Designing an antibody Fv against a DUF427 protein

A tyrosine sits in a loop of our target, a DUF427 domain-containing protein from Rhodospirillaceae, and both chains of the starting antibody close around it. Nearby, VH meets a patch of isoleucines and proline, while VL faces a basic stretch. All structures and binding changes here are computed predictions, not laboratory observations.

Target sequence: MSLPNPAPGFLKHSDRSMNYSHSDKTIKVLFNEAILATTKGCIILIEENYSPVIYIPADDIRFEFMEKTQCSTYCPFKGTASYWNIKSDQNFEENAAWSYLDPFDEALIIRGYLAFYPNKVSAINIY

Starting design: VH: QVQLVQSGAEVKKPGASVKVSCKASGYTSTLYSAHWVRQAPGQGLEWMGYIFEIVTLTKYAQNFQDRVTMTRDTSISTAYMELSRLRSDDTAVYYCARVEAQPPDHDREDYWGQGTTVTVSS VL: DIVMSQSPSSLSASVGDRVTITCKSSQSLYDSYYGVNYVAWYQQKPGKSPKLLIYWGSKLASGVPDRFSGSGSGTDFTLTISSLQPEDFATYYCQQSYSGYTFGQGTKLEIK

Computed backbone of the complex, before any changes:
Amino acid sequence: MSLPNPAPGFLKHSDRSMNYSHSDKTIKVLFNEAILATTKGCIILIEENYSPVIYIPADDIRFEFMEKTQCSTYCPFKGTASYWNIKSDQNFEENAAWSYLDPFDEALIIRGYLAFYPNKVSAINIY
Amino acid sequence: QVQLVQSGAEVKKPGASVKVSCKASGYTSTLYSAHWVRQAPGQGLEWMGYIFEIVTLTKYAQNFQDRVTMTRDTSISTAYMELSRLRSDDTAVYYCARVEAQPPDHDREDYWGQGTTVTVSS
Amino acid sequence: DIVMSQSPSSLSASVGDRVTITCKSSQSLYDSYYGVNYVAWYQQKPGKSPKLLIYWGSKLASGVPDRFSGSGSGTDFTLTISSLQPEDFATYYCQQSYSGYTFGQGTKLEIK
Repeated sequence: MSLPNPAPGFLKHSDRSMNYSHSDKTIKVLFNEAILATTKGCIILIEENYSPVIYIPADDIRFEFMEKTQCSTYCPFKGTASYWNIKSDQNFEENAAWSYLDPFDEALIIRGYLAFYPNKVSAINIY
Repeated sequence: QVQLVQSGAEVKKPGASVKVSCKASGYTSTLYSAHWVRQAPGQGLEWMGYIFEIVTLTKYAQNFQDRVTMTRDTSISTAYMELSRLRSDDTAVYYCARVEAQPPDHDREDYWGQGTTVTVSS
Repeated sequence: DIVMSQSPSSLSASVGDRVTITCKSSQSLYDSYYGVNYVAWYQQKPGKSPKLLIYWGSKLASGVPDRFSGSGSGTDFTLTISSLQPEDFATYYCQQSYSGYTFGQGTKLEIK
């Protein structure tokens, strides 16, 4: 049993809407000729002011195309994000994906899942 | 590039319902929130609610909570707004809008339909 | 729902003037994580759909002239037009997007 790790962001923004939903839609992430991920096990995060974010299970990511970086950012609702570059043949995108490896309690559902910036991949296809 | 085309004008009697459609063209994506906003003659803009296409998550303005239903058909990139138990003061132009906003870069894009006039008269 | 109180309700000004329109929210719209205020400003001309000018307090929307700017924080927000042009006569709305997407009542700007 782990110790509680509540997100401090909700102390100041107690009414912040963070909706996490399981989805069985097929998600395929393309980067030029490479398929970076294929999954039917994604989690979709909706924050009221923003577009949906698709979080993909680590087991469905092809990490041979991924290179972890030293970049990190902090979210008071989710925790500290780690970042990855995409590298495939002659193509490269810096800090194109992120993950919360040790999130706050409220975001445990996405622990270790990766999300991709849509503008740093060729496509995120949703079936 | 993205264009929103709404269904045509409607004339309804009090007590009826109206369903307005909003079809996106250009390319299709489920990464939008779809909003409905109305404007009565000579009046300001009134937000009615939104729907997220990808998971069918809705939020309605309090004044419309028990009369509005927002739905979508992702196979044809179309959002719908249905308003029931119409009254004469529901006479308005009804707009759809799609909002795309990506953290953390804070880029936001709005796409608006042309508006649909709904007239409620006895 | 969050109330947006907009003033003035109407305004007359000459080409070249600096114009300000204000909006006050019933609660803070500030997001300390993203460092933004969830307020937008729209322009609407008769018979046309609204056009986004400013979002998240101060970010200029694509294709909008830089004579438009947004400022303020917390509960008090201002739209400024630095040098009024003939095409700027319109009705302007503030909108909060902190919780829901409610609009102010509008400000009709008339060019003298």

Numbering runs sequentially along each chain. Binder residues carry VH or VL; unprefixed ones, like that tyrosine, Y50, are the target's.

1. What does VH V55L + VH E100L + VH P103L + VH D107R do, when the valine rests on I44 and I46, the glutamate grazes S51, the proline grazes Y117 and the aspartate has no steady partner? It is predicted to improve binding and becomes the running best. VH L103 now lies against E47 and Y50, and VH R107 against N119, while the other two keep their partners. CDR-H1 also gains contacts with S122, A123 and I126. Broader coverage probably outweighs hydrogen bonds lost at E48 and S51, though no single edit can take credit.

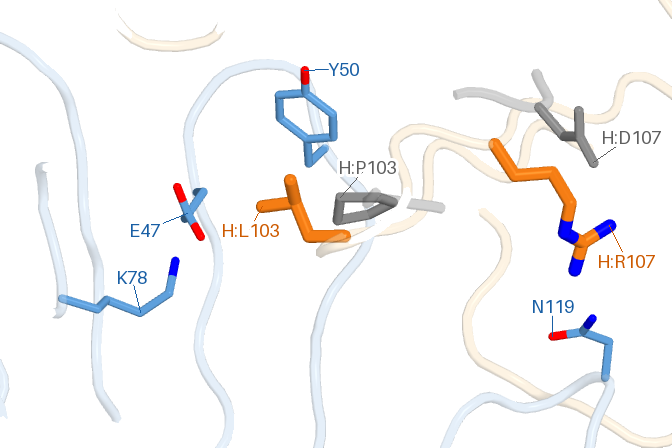
VH P103L and VH D107R near E47, Y50, K78 and N119, with old side chains gray, new ones orange and target residues blue. Only one of the repeated predictions is pictured each time, with dashes for its possible hydrogen bonds; the discussion ignores those that don't recur across predictions.

2. VH L31 touches I54 and P118, and VL Y33 touches G9, K12, H13, P76 and F77; how does VH L31Q + VL Y33D fare? This candidate is predicted to improve binding, and both edits carry forward. The glutamine keeps the packing and hydrogen-bonds to the P52 backbone. The aspartate forms salt bridges with K12 and R16 and a hydrogen bond with H13. Both plausibly satisfy polar groups that their predecessors left unpaired.

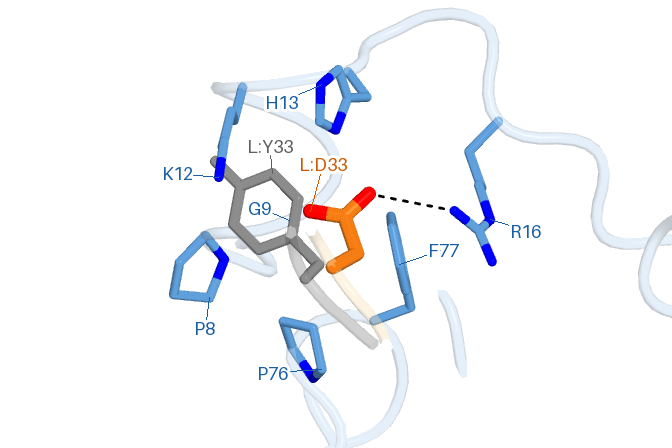
VL Y33D among K12, H13, R16, P76 and F77.

3. What about VH F52L + VH D105Y + VH R107F + VL D33T, where the VH residues touch I46 and P52, Y117, and N119 respectively, and VL D33 holds those salt bridges? The set is predicted to impair binding and is dropped. The leucine no longer reaches I46, the tyrosine moves to T73 and Y83, and the phenylalanine stays on N119. Threonine still bonds to H13 but cannot form salt bridges. Lost charge pairing and thinner hydrophobic packing are the likely costs.

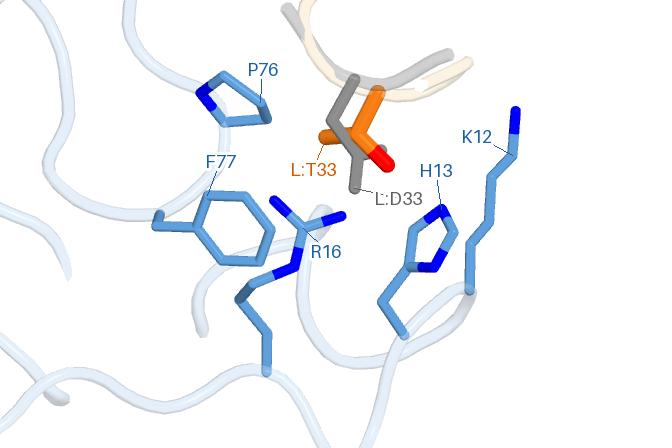
VL D33T beside K12, H13, R16, P76 and F77.

4. VH S29 brushes P118 and I124, VH L103 covers E47 and Y50, VL Y38 covers N49 and Y50, and VL S97 brushes N49; what follows from VH S29G + VH L103I + VL Y38R + VL S97R? These edits are predicted to impair binding greatly, so the running best stands. Glycine makes no steady contact, isoleucine loses E47, and VL R97 bonds to N49 through its backbone. VL R38 gives up the aromatic packing and brings positive charge near R16, where repulsion may add to the damage.

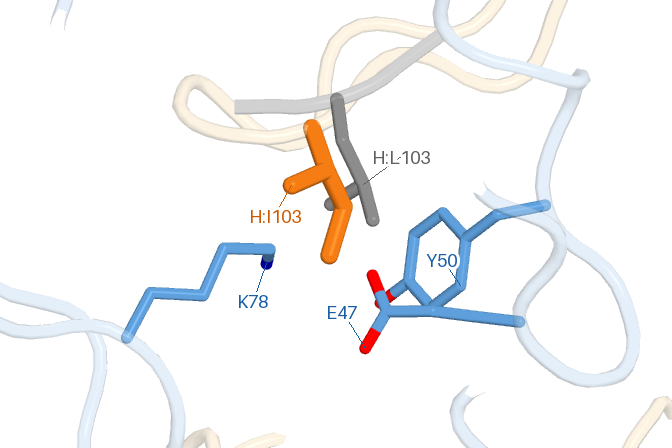
VH L103I with E47, Y50 and K78.

5. Where does VH A101Q + VH P104L + VL Y34Q + VL Y38L lead? The alanine meets Y50 and S51, the proline W98 and Y117, and VL Y38 meets N49 and Y50; VL Y34 bonds to E47 amid R16, Y50, C75 and F77. The candidate is predicted to impair binding sharply and is discarded. Both VH replacements keep their partners, but VL Q34 only skims R16 and Y50, and VL L38 loses N49. Removing the two rings around Y50 seems the likeliest cause.

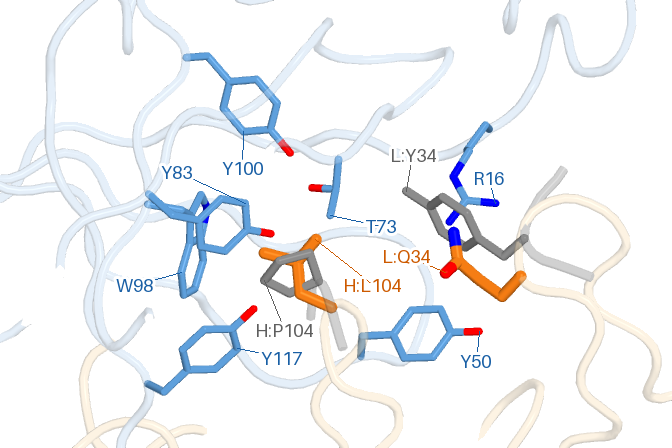
VL Y34Q and VH P104L with target residues including R16, Y50, W98 and Y117.

6. With VH L55 on I44 and I46, VH L103 and VL Y38 flanking Y50, and VL S99 grazing N49, what would you expect of VH L55G + VH L103V + VL Y38H + VL S99D? Predicted to impair binding greatly, it is set aside. Glycine nearly uncovers the isoleucines, valine loses E47, histidine bonds to Y50 but leaves N49, and aspartate lands near the like-charged E48. Lost packing and repulsion probably combine.

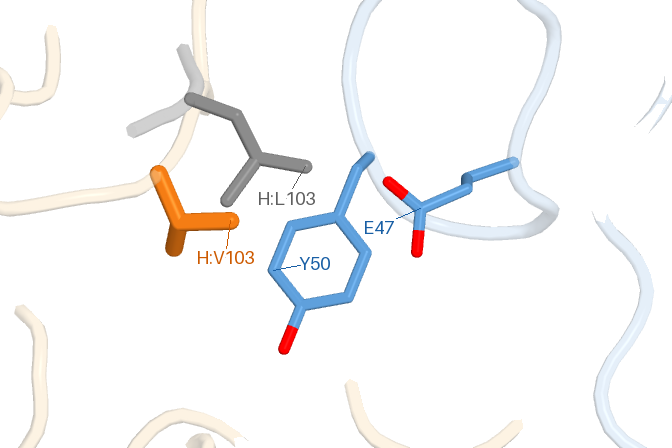
VH L103V next to E47 and Y50.

7. How does VH F52W + VH A101G + VL D33K + VL Y98T compare? The phenylalanine lies on I46 and P52, the alanine meets Y50 and S51, the aspartate pairs with K12 and R16, and the tyrosine skims E48 and N49. The edits are predicted to impair binding severely, and none is kept. This candidate cannot be placed reliably on the target, so its contacts are unknown. Repulsion between the lysine and the basic stretch is only a guess.

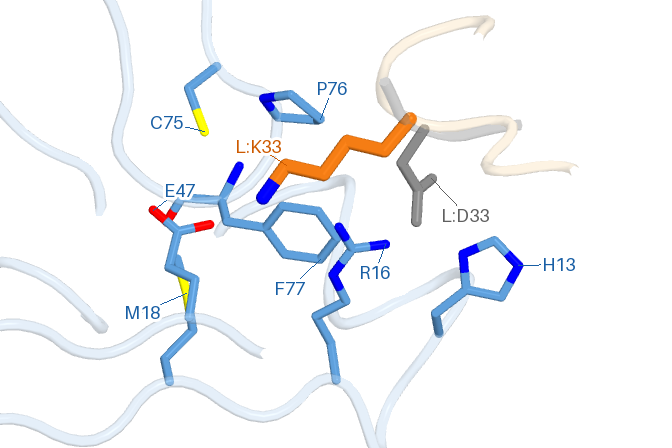
VL D33K, laid onto the earlier design's pose, near H13, R16, P76 and F77.

8. VH T30 meets I124 and I126, VH R107 touches N119, VL D31 pairs with R16, and VL Y98 skims E48 and N49; what comes of VH T30V + VH R107H + VL D31F + VL Y98H? Together they are predicted to improve binding, giving a new running best. Valine keeps the backbone bond to I124 and adds N125, while its neighbor VH Q31 gains contacts along P52 to I54. Phenylalanine spreads over H13, R16 and F77, VL H98 makes a backbone bond to N49, and VH H107 only grazes N119. The added packing may outweigh the salt bridges lost at R16.

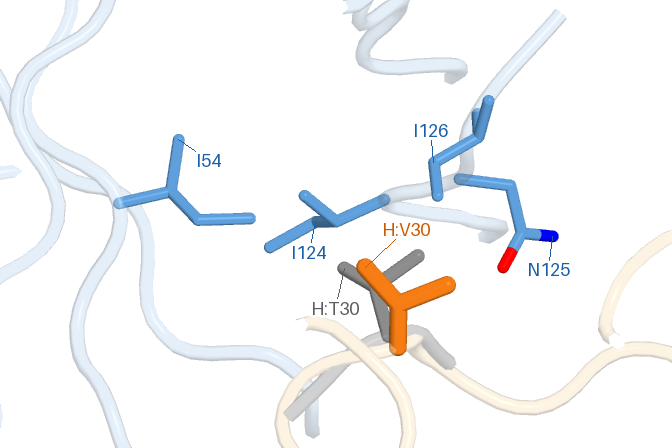
VH T30V with I54, I124, N125 and I126.

9. What happens with VH P104E + VL Y38H, when the proline rests on W98 and Y117 and the tyrosine bonds to N49 and covers Y50? The pair is predicted to impair binding and is not kept. Glutamate gains a salt bridge to K78 and hydrogen bonds to W98 and Y100, but leaves Y117. Neither VL H38 nor VH H106 holds Y50. The new polar bonds may not repay the lost packing and the cost of stripping water from a charge.

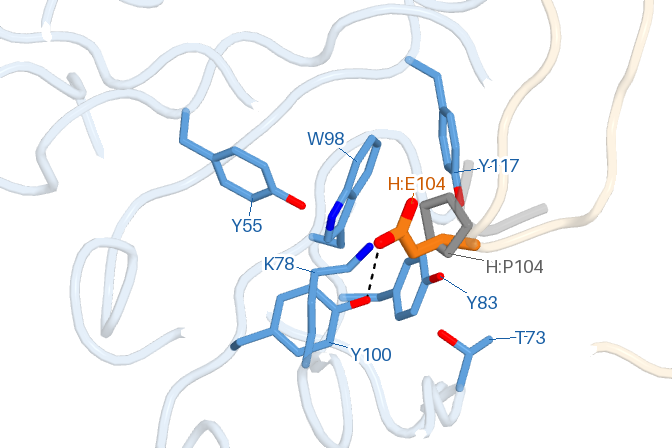
VH P104E among K78, Y83, W98, Y100 and Y117.

10. And VH A101I + VL Y38H, replacing that same tyrosine and the alanine on Y50 and S51? Predicted binding is about unchanged, so the running best stays. Isoleucine preserves the Y50 contact and the backbone bonds to S51, while histidine touches only N49. This casts suspicion on VH P104E in the previous candidate, unless isoleucine is offsetting a cost here.

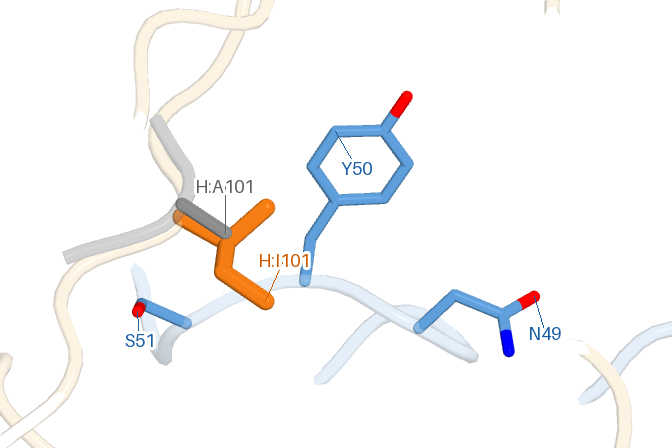
VH A101I beside N49, Y50 and S51.

11. VH D105 touches Y117, VH H106 bonds to Y50, VL F31 covers H13, R16 and F77, and VL S32 bonds to K12; what does VH D105S + VH H106W + VL F31Y + VL S32T bring? It is predicted to impair binding greatly and is dropped. The new serine and tyrosine retain their partners, but tryptophan hardly reaches Y50, and threonine merely brushes H13. The lost hydrogen bonds to Y50 and K12 are plausible causes.

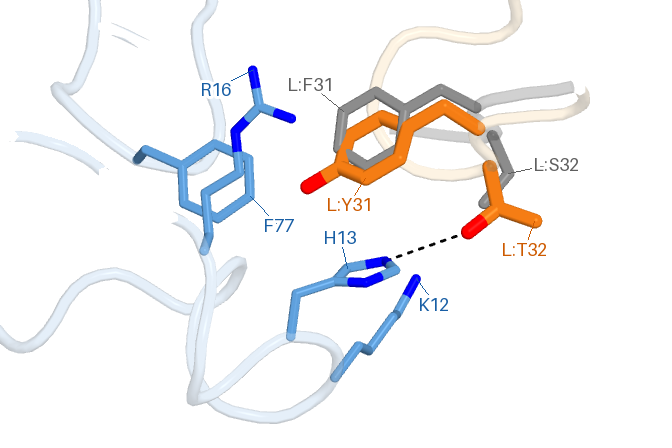
VL F31Y and VL S32T with K12, H13, R16 and F77.

12. What should we make of VH A101I + VL F31D, exchanging the alanine on Y50 and S51 and the ring on H13, R16 and F77? The candidate is predicted to leave binding much the same and is not adopted. Isoleucine again keeps the alanine's contacts, and VL D31 and VL D33 both regain salt bridges to R16. Charge pairing apparently can stand in for aromatic packing here.

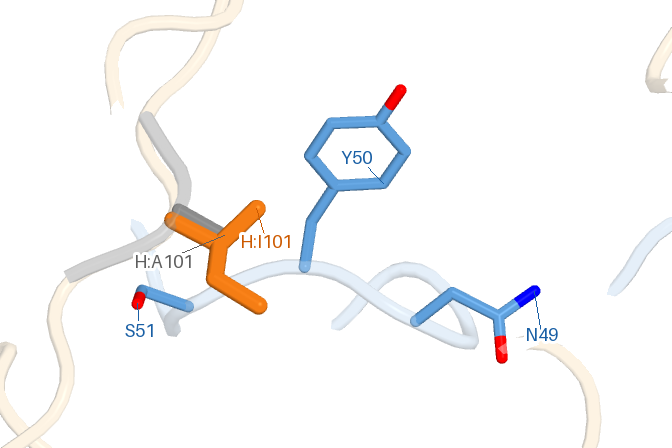
N49, Y50 and S51 around VH A101I.

13. Given VH D105 against Y117 and VL S32 bonded to K12, how does VH D105T + VL S32W turn out? The two edits are predicted to impair binding, and the running best holds. Threonine stays on Y117, whereas tryptophan leans on K12 without the hydrogen bond. That lost bond may matter, although this candidate and candidate 11 also both remove the charge of VH D105.

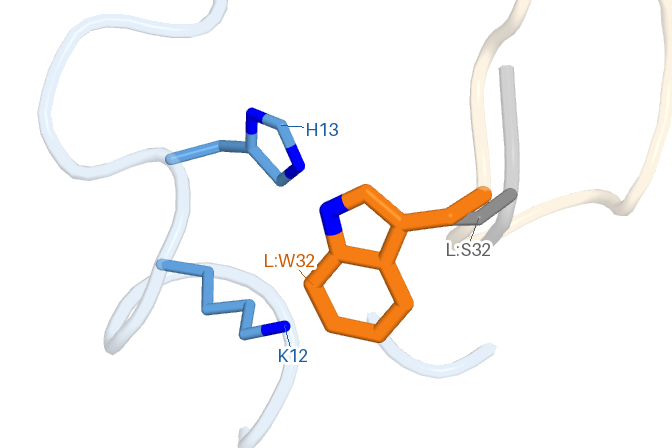
VL S32W next to K12 and H13.

14. What is the effect of VH Q31Y + VH Q102H + VH E109Q + VL F31Y? VH Q31 bonds to the P52 and I54 backbones, VH Q102 bonds to N119, VH E109 has no steady partner, and VL F31 covers H13, R16 and F77. The set is predicted to impair binding strongly and is rejected. VH Y31 reaches F116 and I124, but VH V30 loses its backbone bond to I124, perhaps displaced by the larger ring. Histidine loses N119, and VL Y31 trades F77 for a bond to R16, so the cost may be shared.

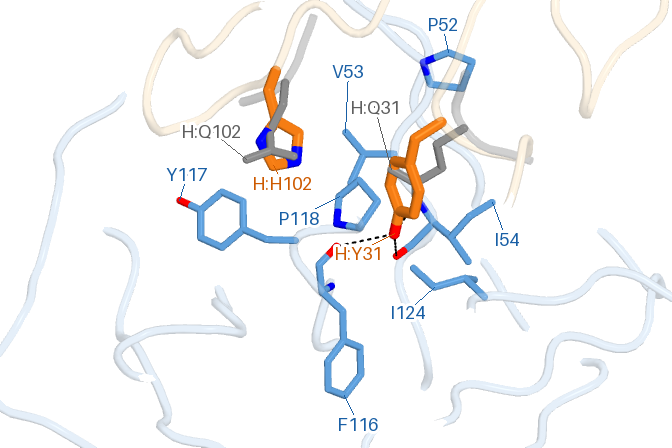
VH Q31Y and VH Q102H with P52, I54, F116, Y117, P118 and I124.

15. VH T28 bonds through its backbone to N125, and VH A101 meets Y50 and S51; what does VH T28E + VH A101L change? Predicted binding hardly moves, and neither edit is kept. Glutamate engages A123, I124 and N125, and leucine keeps the alanine's contacts, but VL Y38 slips off Y50. Gains and losses may cancel.

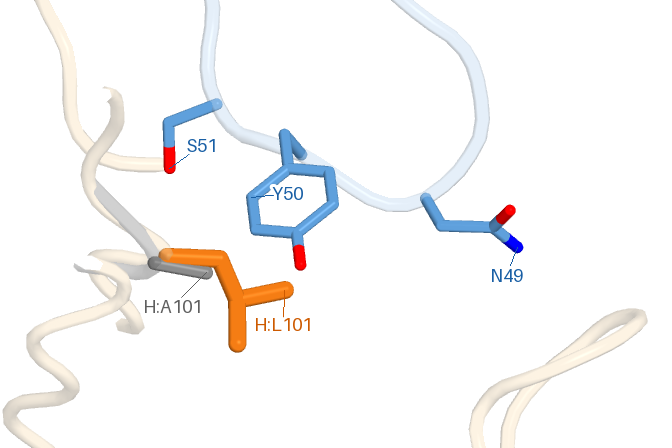
VH A101L beside N49, Y50 and S51.

The overall best is candidate 8, which also inherits edits from candidates 1 and 2 and is predicted to bind far better than the starting design.

Final design: VH: QVQLVQSGAEVKKPGASVKVSCKASGYTSVQYSAHWVRQAPGQGLEWMGYIFEILTLTKYAQNFQDRVTMTRDTSISTAYMELSRLRSDDTAVYYCARVLAQLPDHHREDYWGQGTTVTVSS VL: DIVMSQSPSSLSASVGDRVTITCKSSQSLYFSDYGVNYVAWYQQKPGKSPKLLIYWGSKLASGVPDRFSGSGSGTDFTLTISSLQPEDFATYYCQQSHSGYTFGQGTKLEIK

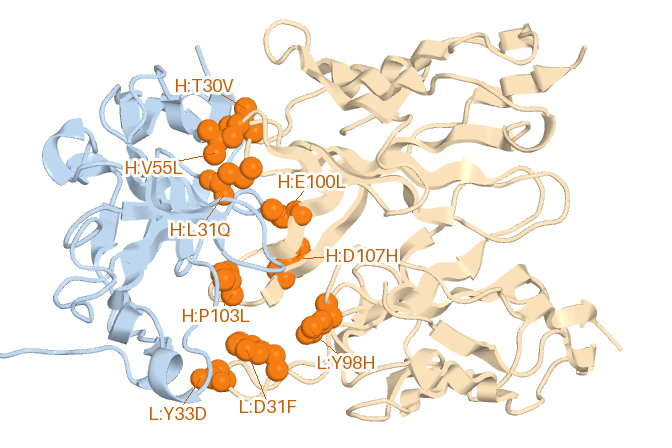
The final complex, with the target pale blue, the binder pale orange and side chains that differ from the start as orange spheres.

So what does this target want? The predictions favor enclosing Y50 with the rings of VL Y34, VL Y38, VL W56 and VH H106, together with VH L103. They favor sizable hydrophobic side chains at VH 52, 54 and 55 over I44, I46 and P52, and proline at VH 104 against W98 and Y117. Hydrogen bonds complete the fit: VH V30 to I124, VH Q31 to P52 and I54, VH Q102 to N119, and VH 101 to S51. That last link uses the backbone, which may be why alanine, isoleucine and leucine all appear acceptable. At the basic stretch, the predictions favor serine at VL 32, aspartate at VL 33, and phenylalanine or aspartate at VL 31.

They disfavor positive charge near R16, negative charge near E48, smaller side chains over the isoleucines, and bulk that displaces hydrogen bonds. Because every candidate combines edits, each preference for a single position remains an inference.